Reading the interface between a minibinder and a bacterial DUF3237 protein

The starting design is a 66-residue minibinder that lays its first strand alongside a strand of the target, a bacterial DUF3237 domain-containing protein, and rests its second helix on neighbouring surface. All structures here are computer models, and every binding outcome is predicted from them rather than measured.

Target sequence: MVLGEYQITAGPLEMTIAGNTIFPDPETTGVGTIYAGPLNDFMVTMVPPIPDWRLVETDRMQPDWYWDAAPSGSNGPGFFISSNDLEIVTACTIREMPRFIGSFQTQAQDGTPLDHTIRLVMAWRGSLIGSWRFTAQTPNGAISGLRYVIFERTTP

Starting binder sequence: MRYYIRYDVKEKKFYVEYYDDDGEFVEVIVPLEDVGKVKDPNIKLIIKVYIAIFGTDKNRPFRRLR

The two are predicted to dock like this:
Amino acid sequence: MVLGEYQITAGPLEMTIAGNTIFPDPETTGVGTIYAGPLNDFMVTMVPPIPDWRLVETDRMQPDWYWDAAPSGSNGPGFFISSNDLEIVTACTIREMPRFIGSFQTQAQDGTPLDHTIRLVMAWRGSLIGSWRFTAQTPNGAISGLRYVIFERTTP
Amino acid sequence: MRYYIRYDVKEKKFYVEYYDDDGEFVEVIVPLEDVGKVKDPNIKLIIKVYIAIFGTDKNRPFRRLR
Repeated sequence: MVLGEYQITAGPLEMTIAGNTIFPDPETTGVGTIYAGPLNDFMVTMVPPIPDWRLVETDRMQPDWYWDAAPSGSNGPGFFISSNDLEIVTACTIREMPRFIGSFQTQAQDGTPLDHTIRLVMAWRGSLIGSWRFTAQTPNGAISGLRYVIFERTTP
Repeated sequence: MRYYIRYDVKEKKFYVEYYDDDGEFVEVIVPLEDVGKVKDPNIKLIIKVYIAIFGTDKNRPFRRLR
């Protein structure tokens, strides 16, 4: 059951602009709720100003699942779980795990749209882990951001 | 290049930290009013991007949930 309340950990933010990588935001935590959506899907509430967004279970058979995020560097944002490590810990293949995607838009401080994608796999015991990416086109060039996310269920 | 950047709202200063090509730690402190005077074009760019995305007077969404 994916419905419930969650403690959400967002890893250190890694942003890329013009060939440079910057780390402007450390690991942080928050809370959220996953509730039933109107179309046999899910909705997610997170801290404002993020509007509630739709979370959809995706086809597990797609061979191009991209969750294998790059590992952090020596000065990087921290631990990032690879698909191989996850398969070892769970004794399951990544294709056997329920997986989900959500997309939503926020605005940067200057009003520039930020397009977000969160991809999650249900690893075990109501835990969802994955990546949170965003992109934007700013007056100073295209940017992208990446951080890992962990949703840990706090309700039975 | 890989930069750590943070902004201190009370001091109104950016702290940009990195390891140079020789592996030496470098810290560049830039007051908000001096961003336009930054000589290093990469440091100037990353500060401008930080301001555009996050601003200089707001808490981050996830930091205040508790």

Binder M1, Y3 and I5 make backbone hydrogen bonds with target T21 and F23. The helix covers a largely hydrophobic patch that includes target M15, I17, I22 and P24, while the loop after it reaches target D25. Substitutions always refer to the binder, and each mutant is built on and compared with the incumbent, the best design so far.

The first mutant, R60M, replaces a loop arginine that forms a salt bridge with target D25. It scores below the incumbent in the prediction. Methionine still lies against D25 but has no charge to pair with it, which likely explains the loss.

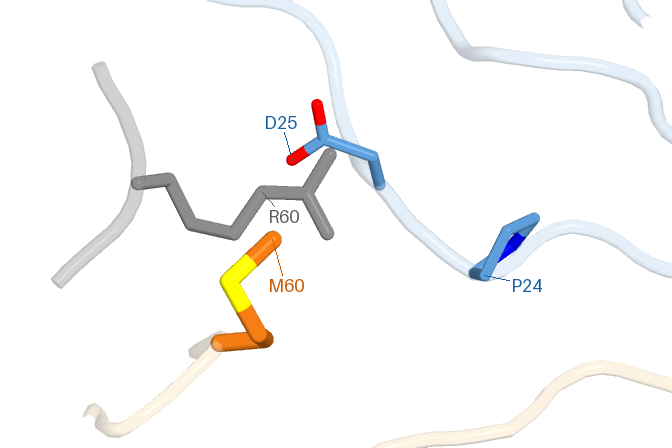
R60M beside target P24 and D25, with the old side chain gray, the new one orange and target residues blue. Throughout, dashed lines are the polar contacts of just the one model drawn; some don't hold up in repeat predictions, and the text doesn't count them.

K58F changes a lysine in the same loop that has no lasting contact with the target. Computed binding stays about level. The phenylalanine finds no partner either, and the incumbent stands.

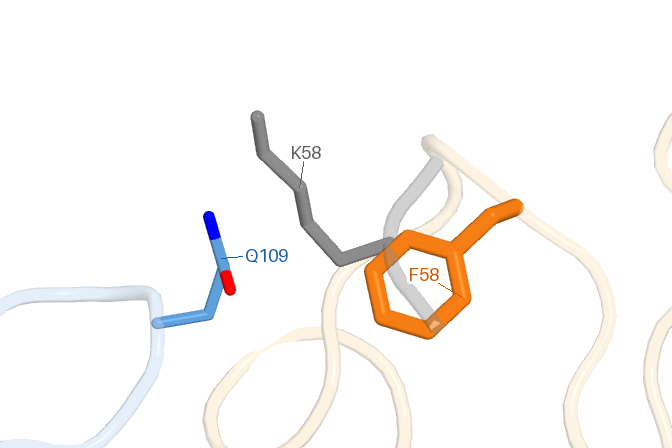
K58F near target Q109.

L45F enlarges a helix leucine that rests against target I17 and N140. The predicted loss is large. The model cannot place this binder reliably, perhaps because a rigid ring does not fit the space that leucine fills.

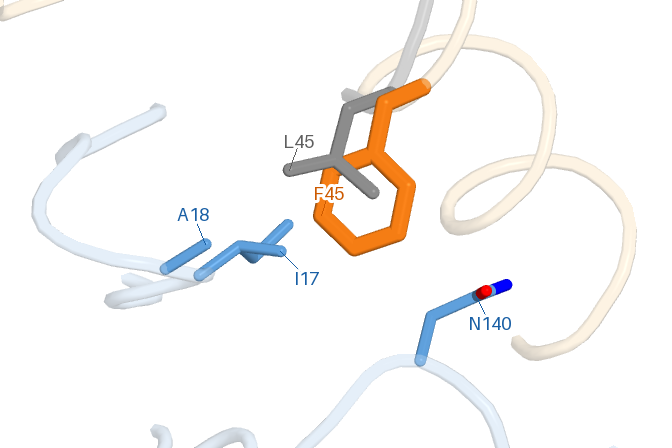
L45F with target I17, A18 and N140.

R60W puts tryptophan in place of the arginine paired with target D25. The mutant comes out behind in the prediction. The ring reaches target L13, D25 and F134, but the salt bridge goes, as do binder Y4's hydrogen bond to target N75 and binder L45's contact with target I17. Added surface apparently does not make up for the charge pair.

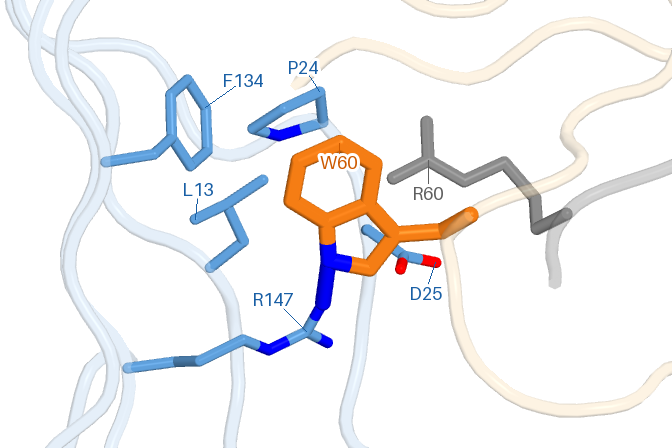
R60W among target L13, P24, D25, F134 and R147.

V49T swaps a helix valine, in contact with target I17, for a polar residue of similar shape. Computed binding goes up, and the mutant becomes the incumbent. The threonine only grazes target M15, I17 and I143, so the contacts do not explain the gain.

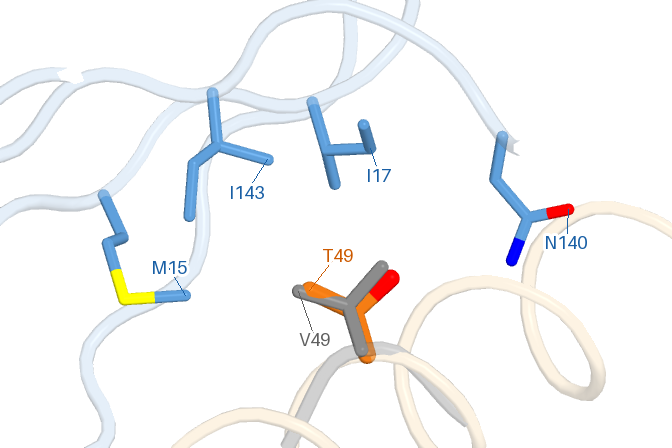
V49T with target M15, I17, N140 and I143.

M1L, Y3I and R64E arrive together. Binder M1 and Y3 pair with the target strand, Y3 also leans on target N20 and I22, and R64 has no regular partner. The mutant scores far below the incumbent in the prediction. No dependable binding arrangement emerges; disturbed strand pairing is plausible, but no one substitution can be blamed.

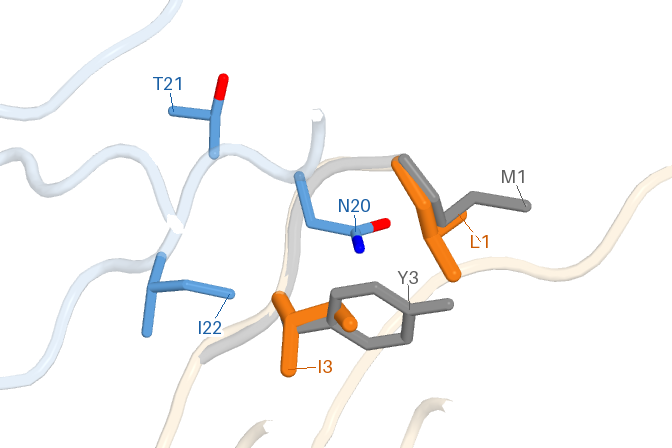
Y3I and M1L beside target N20, T21 and I22.

Y50W replaces the helix tyrosine lying against target P24. The result is a predicted loss. Tryptophan only brushes P24, although binder I46 gains contact with target N20 and binder T49 with target I17. Aromatic rings often stack well on proline, but the larger ring seems to fit this one less well.

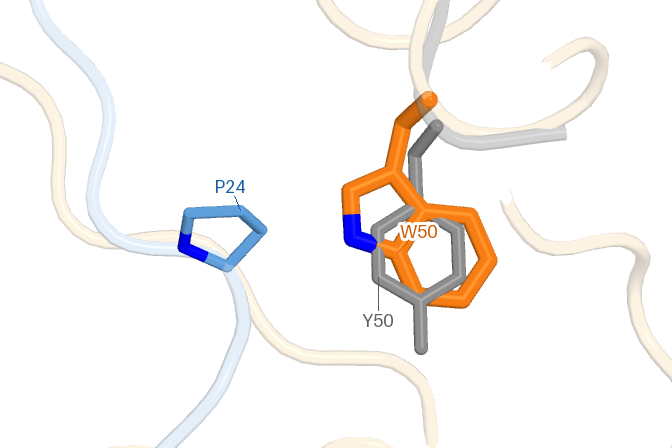
Y50W beside target P24.

I46W and Y50L alter the helix residues that cover target I22 and P24, respectively. Computed binding goes down sharply. The model leaves the binder's placement uncertain. Crowding at one position, lost coverage at the other, or both could be responsible.

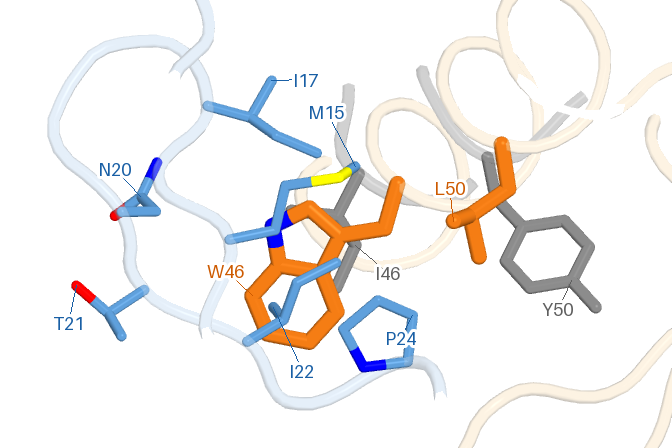
I46W and Y50L with target M15, I17, N20, T21, I22 and P24.

K48T in the helix and P61I in the loop change residues that have no consistent contact with the target. The pair comes out ahead in the prediction and is carried forward. Binder T48 and T49 now both hydrogen-bond to target N140, while I61 skims target P49, I50, T106, Q107 and L114. Binder Y4 loses its bond to target N75. The new hydrogen bonds may help, though neither substitution is tested alone.

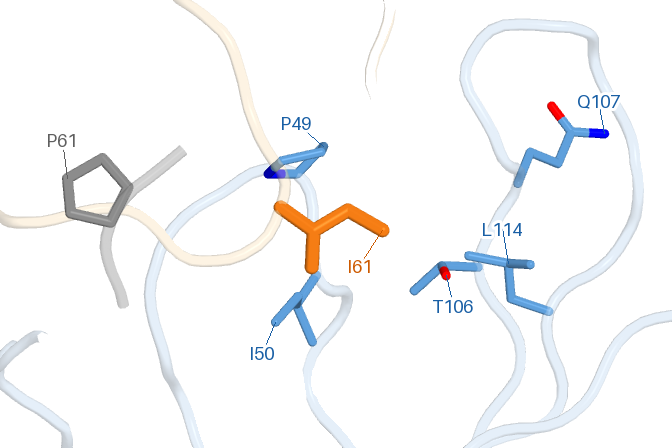
P61I near target P49, I50, T106, Q107 and L114, with the old binder overlaid on the new pose.

Y3F removes the hydroxyl from the strand tyrosine against target N20 and I22, and R63K changes a loop arginine that grazes target T28. A large predicted loss follows. Binder F3 keeps the tyrosine's contacts and K63 brushes target T28 and T29, yet binder T48 and T49 both lose their bonds to target N140. That may contribute, but the local contacts do not show why it happens.

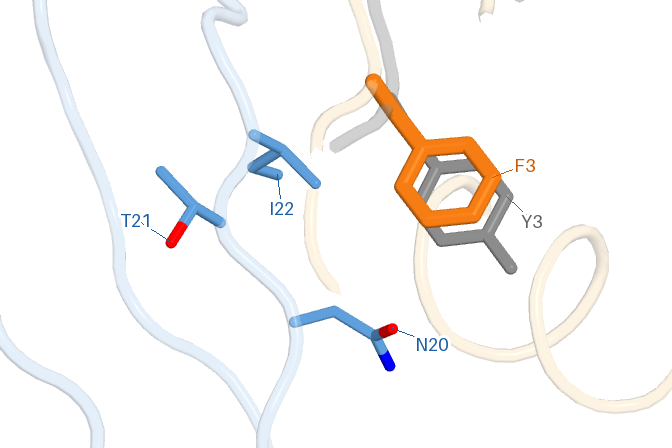
Y3F with target N20, T21 and I22.

E24D shortens a glutamate in the binder's third strand that does not engage the target. The prediction is essentially unchanged, and the incumbent stays. Aspartate keeps the charge and likewise finds no partner.

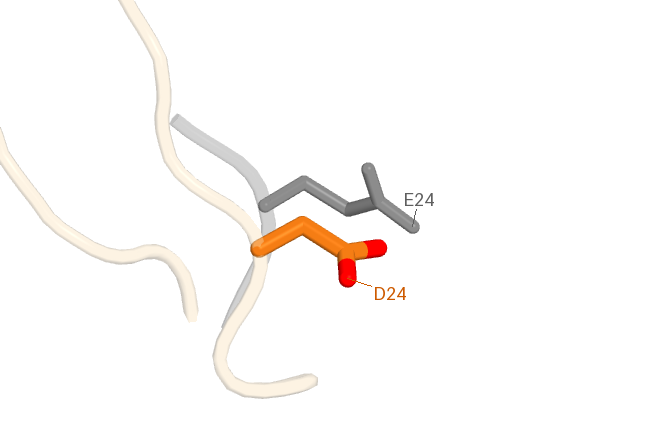
E24D, with no target residue close enough to draw.

T48I replaces a helix threonine that hydrogen-bonds to target N140. Computed binding goes down steeply. Isoleucine has no hydroxyl and makes only glancing contact with N140, and binder T49 loses its bond to that residue too. This single substitution suggests that position 48 suits a small polar side chain.

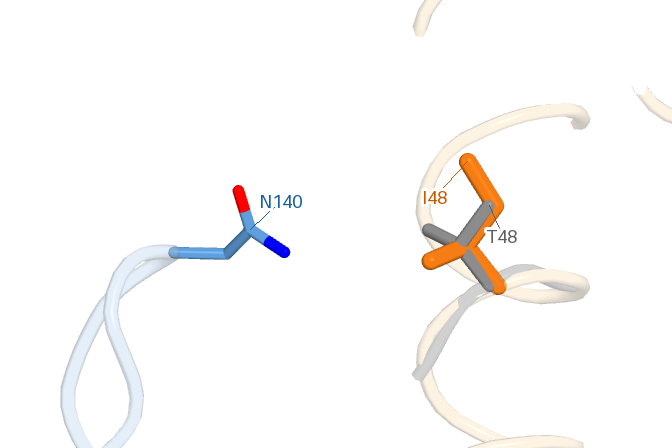
T48I beside target N140.

E17R, N59S and R60G come as a set. Binder E17, in the second strand, has no regular target partner, N59 grazes target Q109, and R60 makes the salt bridge with target D25. The mutant comes out behind in the prediction. None of the new residues holds a target contact. The missing salt bridge is the likeliest cause, given the single substitutions at position 60.

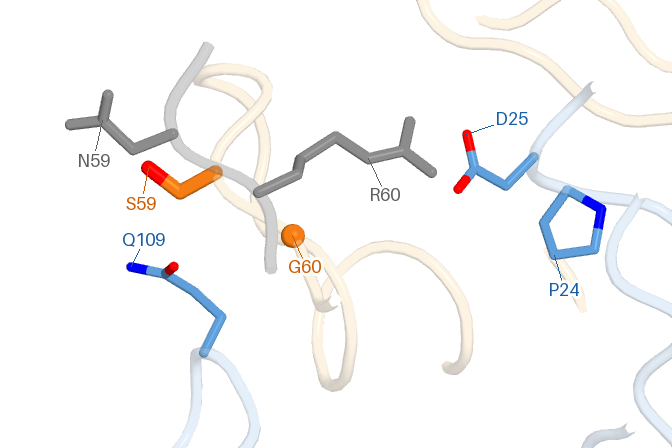
R60G and N59S with target P24, D25 and Q109.

R6Q, N42L and N59S are combined next. Binder R6, in the first strand, has no lasting target contact, while helix residue N42 and loop residue N59 lightly touch target N20 and Q109, respectively. The mutant scores above the incumbent in the prediction and replaces it. The binder settles differently: L42 rests against target N20, M1 gains a backbone hydrogen bond to that residue, and F62 gains target P26 while leaving target W132. Binder T49 loses its bond to target N140, so that bond appears dispensable. Since Q6 and S59 hold no contacts, L42 is a tempting explanation, but its effect is not isolated.

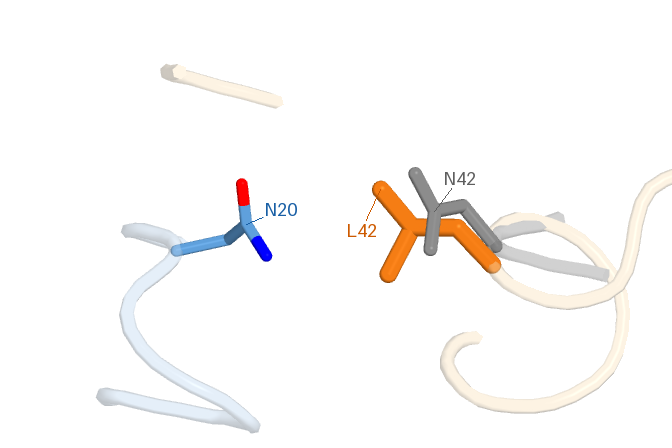
N42L beside target N20.

M1Y changes the binder residue hydrogen-bonded to target N20 and T21, and Y50R changes the ring on target P24. The predicted loss is severe. Binder Y1 only brushes T21, though R50 still lies against P24. Binder R2 gains a salt bridge to target E14, but binder T49 and F54 lose target I143 and M15, respectively. A new charge pair seems unable to offset looser strand pairing and helix packing.

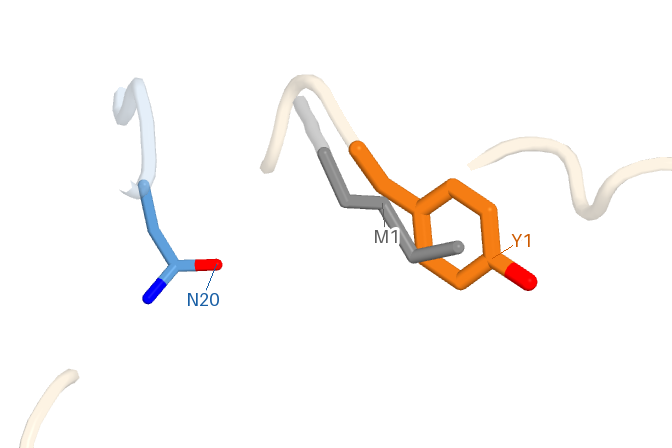
M1Y near target N20.

G55E and R60L replace a loop glycine grazing target Q109 and the arginine paired with target D25. This mutant comes out far behind in the prediction. Binder E55 lies against Q109, but L60 has no stable partner, and binder T49 and F62 lose target I143 and P26, respectively. The lost salt bridge probably matters, and removing glycine may also strain the turn out of the helix.

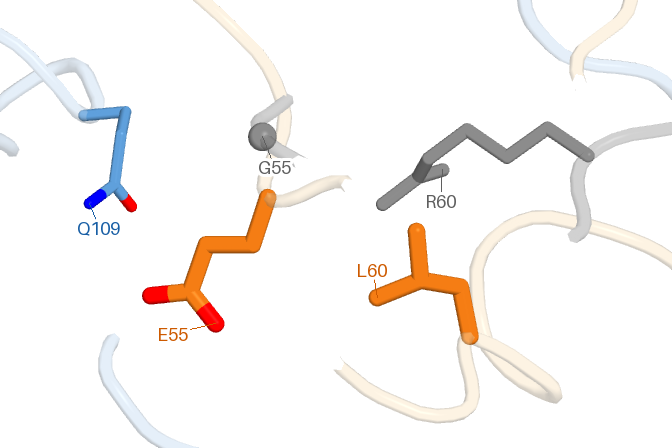
R60L and G55E with target Q109, the old binder overlaid on the new pose.

R2K alters a strand residue against target F23, and F54V shrinks the helix residue spanning target L13, M15 and P24. Computed binding goes down by a wide margin. Binder K2 retains F23, but V54 reaches only P24. Binder I5 and I53 lose backbone bonds to target F23 and Q109, respectively. Valine probably underfills the patch, although R2K may share the blame.

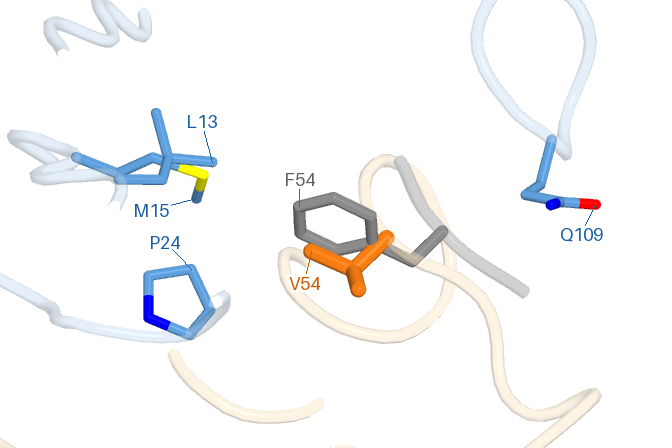
F54V with target L13, M15, P24 and Q109.

G36D adds a charge in the binder's first helix, where the glycine does not engage the target. There is no clear predicted gain or loss. The aspartate also stays off the interface, and the substitution is not kept.

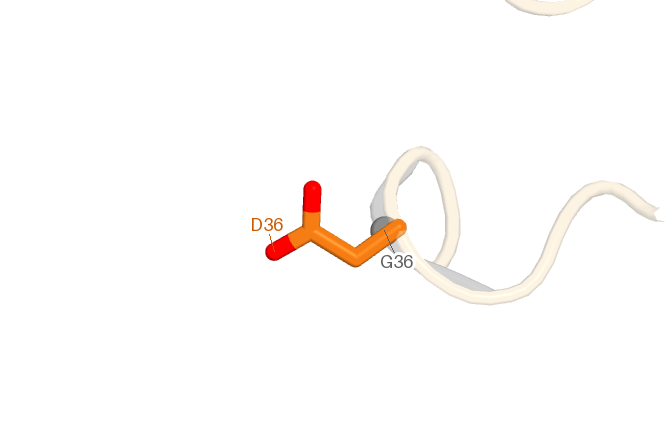
G36D, with no target residue near enough to show.

D21E lengthens a loop aspartate that has no regular target partner. The mutant scores about level with the incumbent in the prediction and is set aside. The glutamate stays unengaged, and a new contact between binder Y4 and target P77 brings no evident benefit.

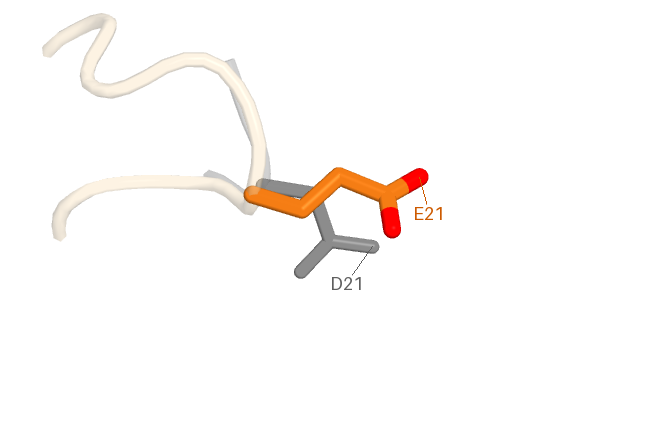
D21E, with no target residue within drawing range.

The best design overall carries R6Q, N42L, K48T, V49T, N59S and P61I. Its computed binding is far above that of the starting design, and its interface is modelled with confidence.

Final binder sequence: MRYYIQYDVKEKKFYVEYYDDDGEFVEVIVPLEDVGKVKDPLIKLIITTYIAIFGTDKSRIFRRLR

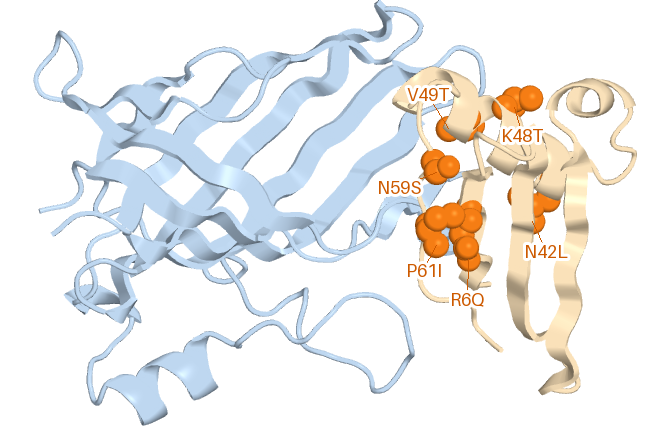
The final complex, with the target pale blue, the binder pale orange and side chains that differ from the start as orange spheres.

For this target, the predictions favor a binder whose first strand pairs with target T21 and F23, with binder M1 and Y3 retained. They favor a closely fitted helix: binder L45 on target I17, I46 on target I22, Y50 on target P24, and F54 across target L13, M15 and P24, with the backbone of A52 and I53 bonding to the target's Q109 and D110 loop. Support is direct for L45 and Y50, while M1, Y3, I46 and F54 are changed only in combinations.

Threonine is favored over valine at binder position 49 and over isoleucine at 48, near target N140, although hydrogen bonds from them are not among the final model's main contacts. Leucine at 42, against target N20, belongs to a favored combination. Position 60 is best served by arginine, facing target D25. The predictions argue against removing that charge or putting larger rings at 45 or 50, and they show little to gain from the substitutions tried at binder positions 21, 24, 36 and 58, which do not engage the target.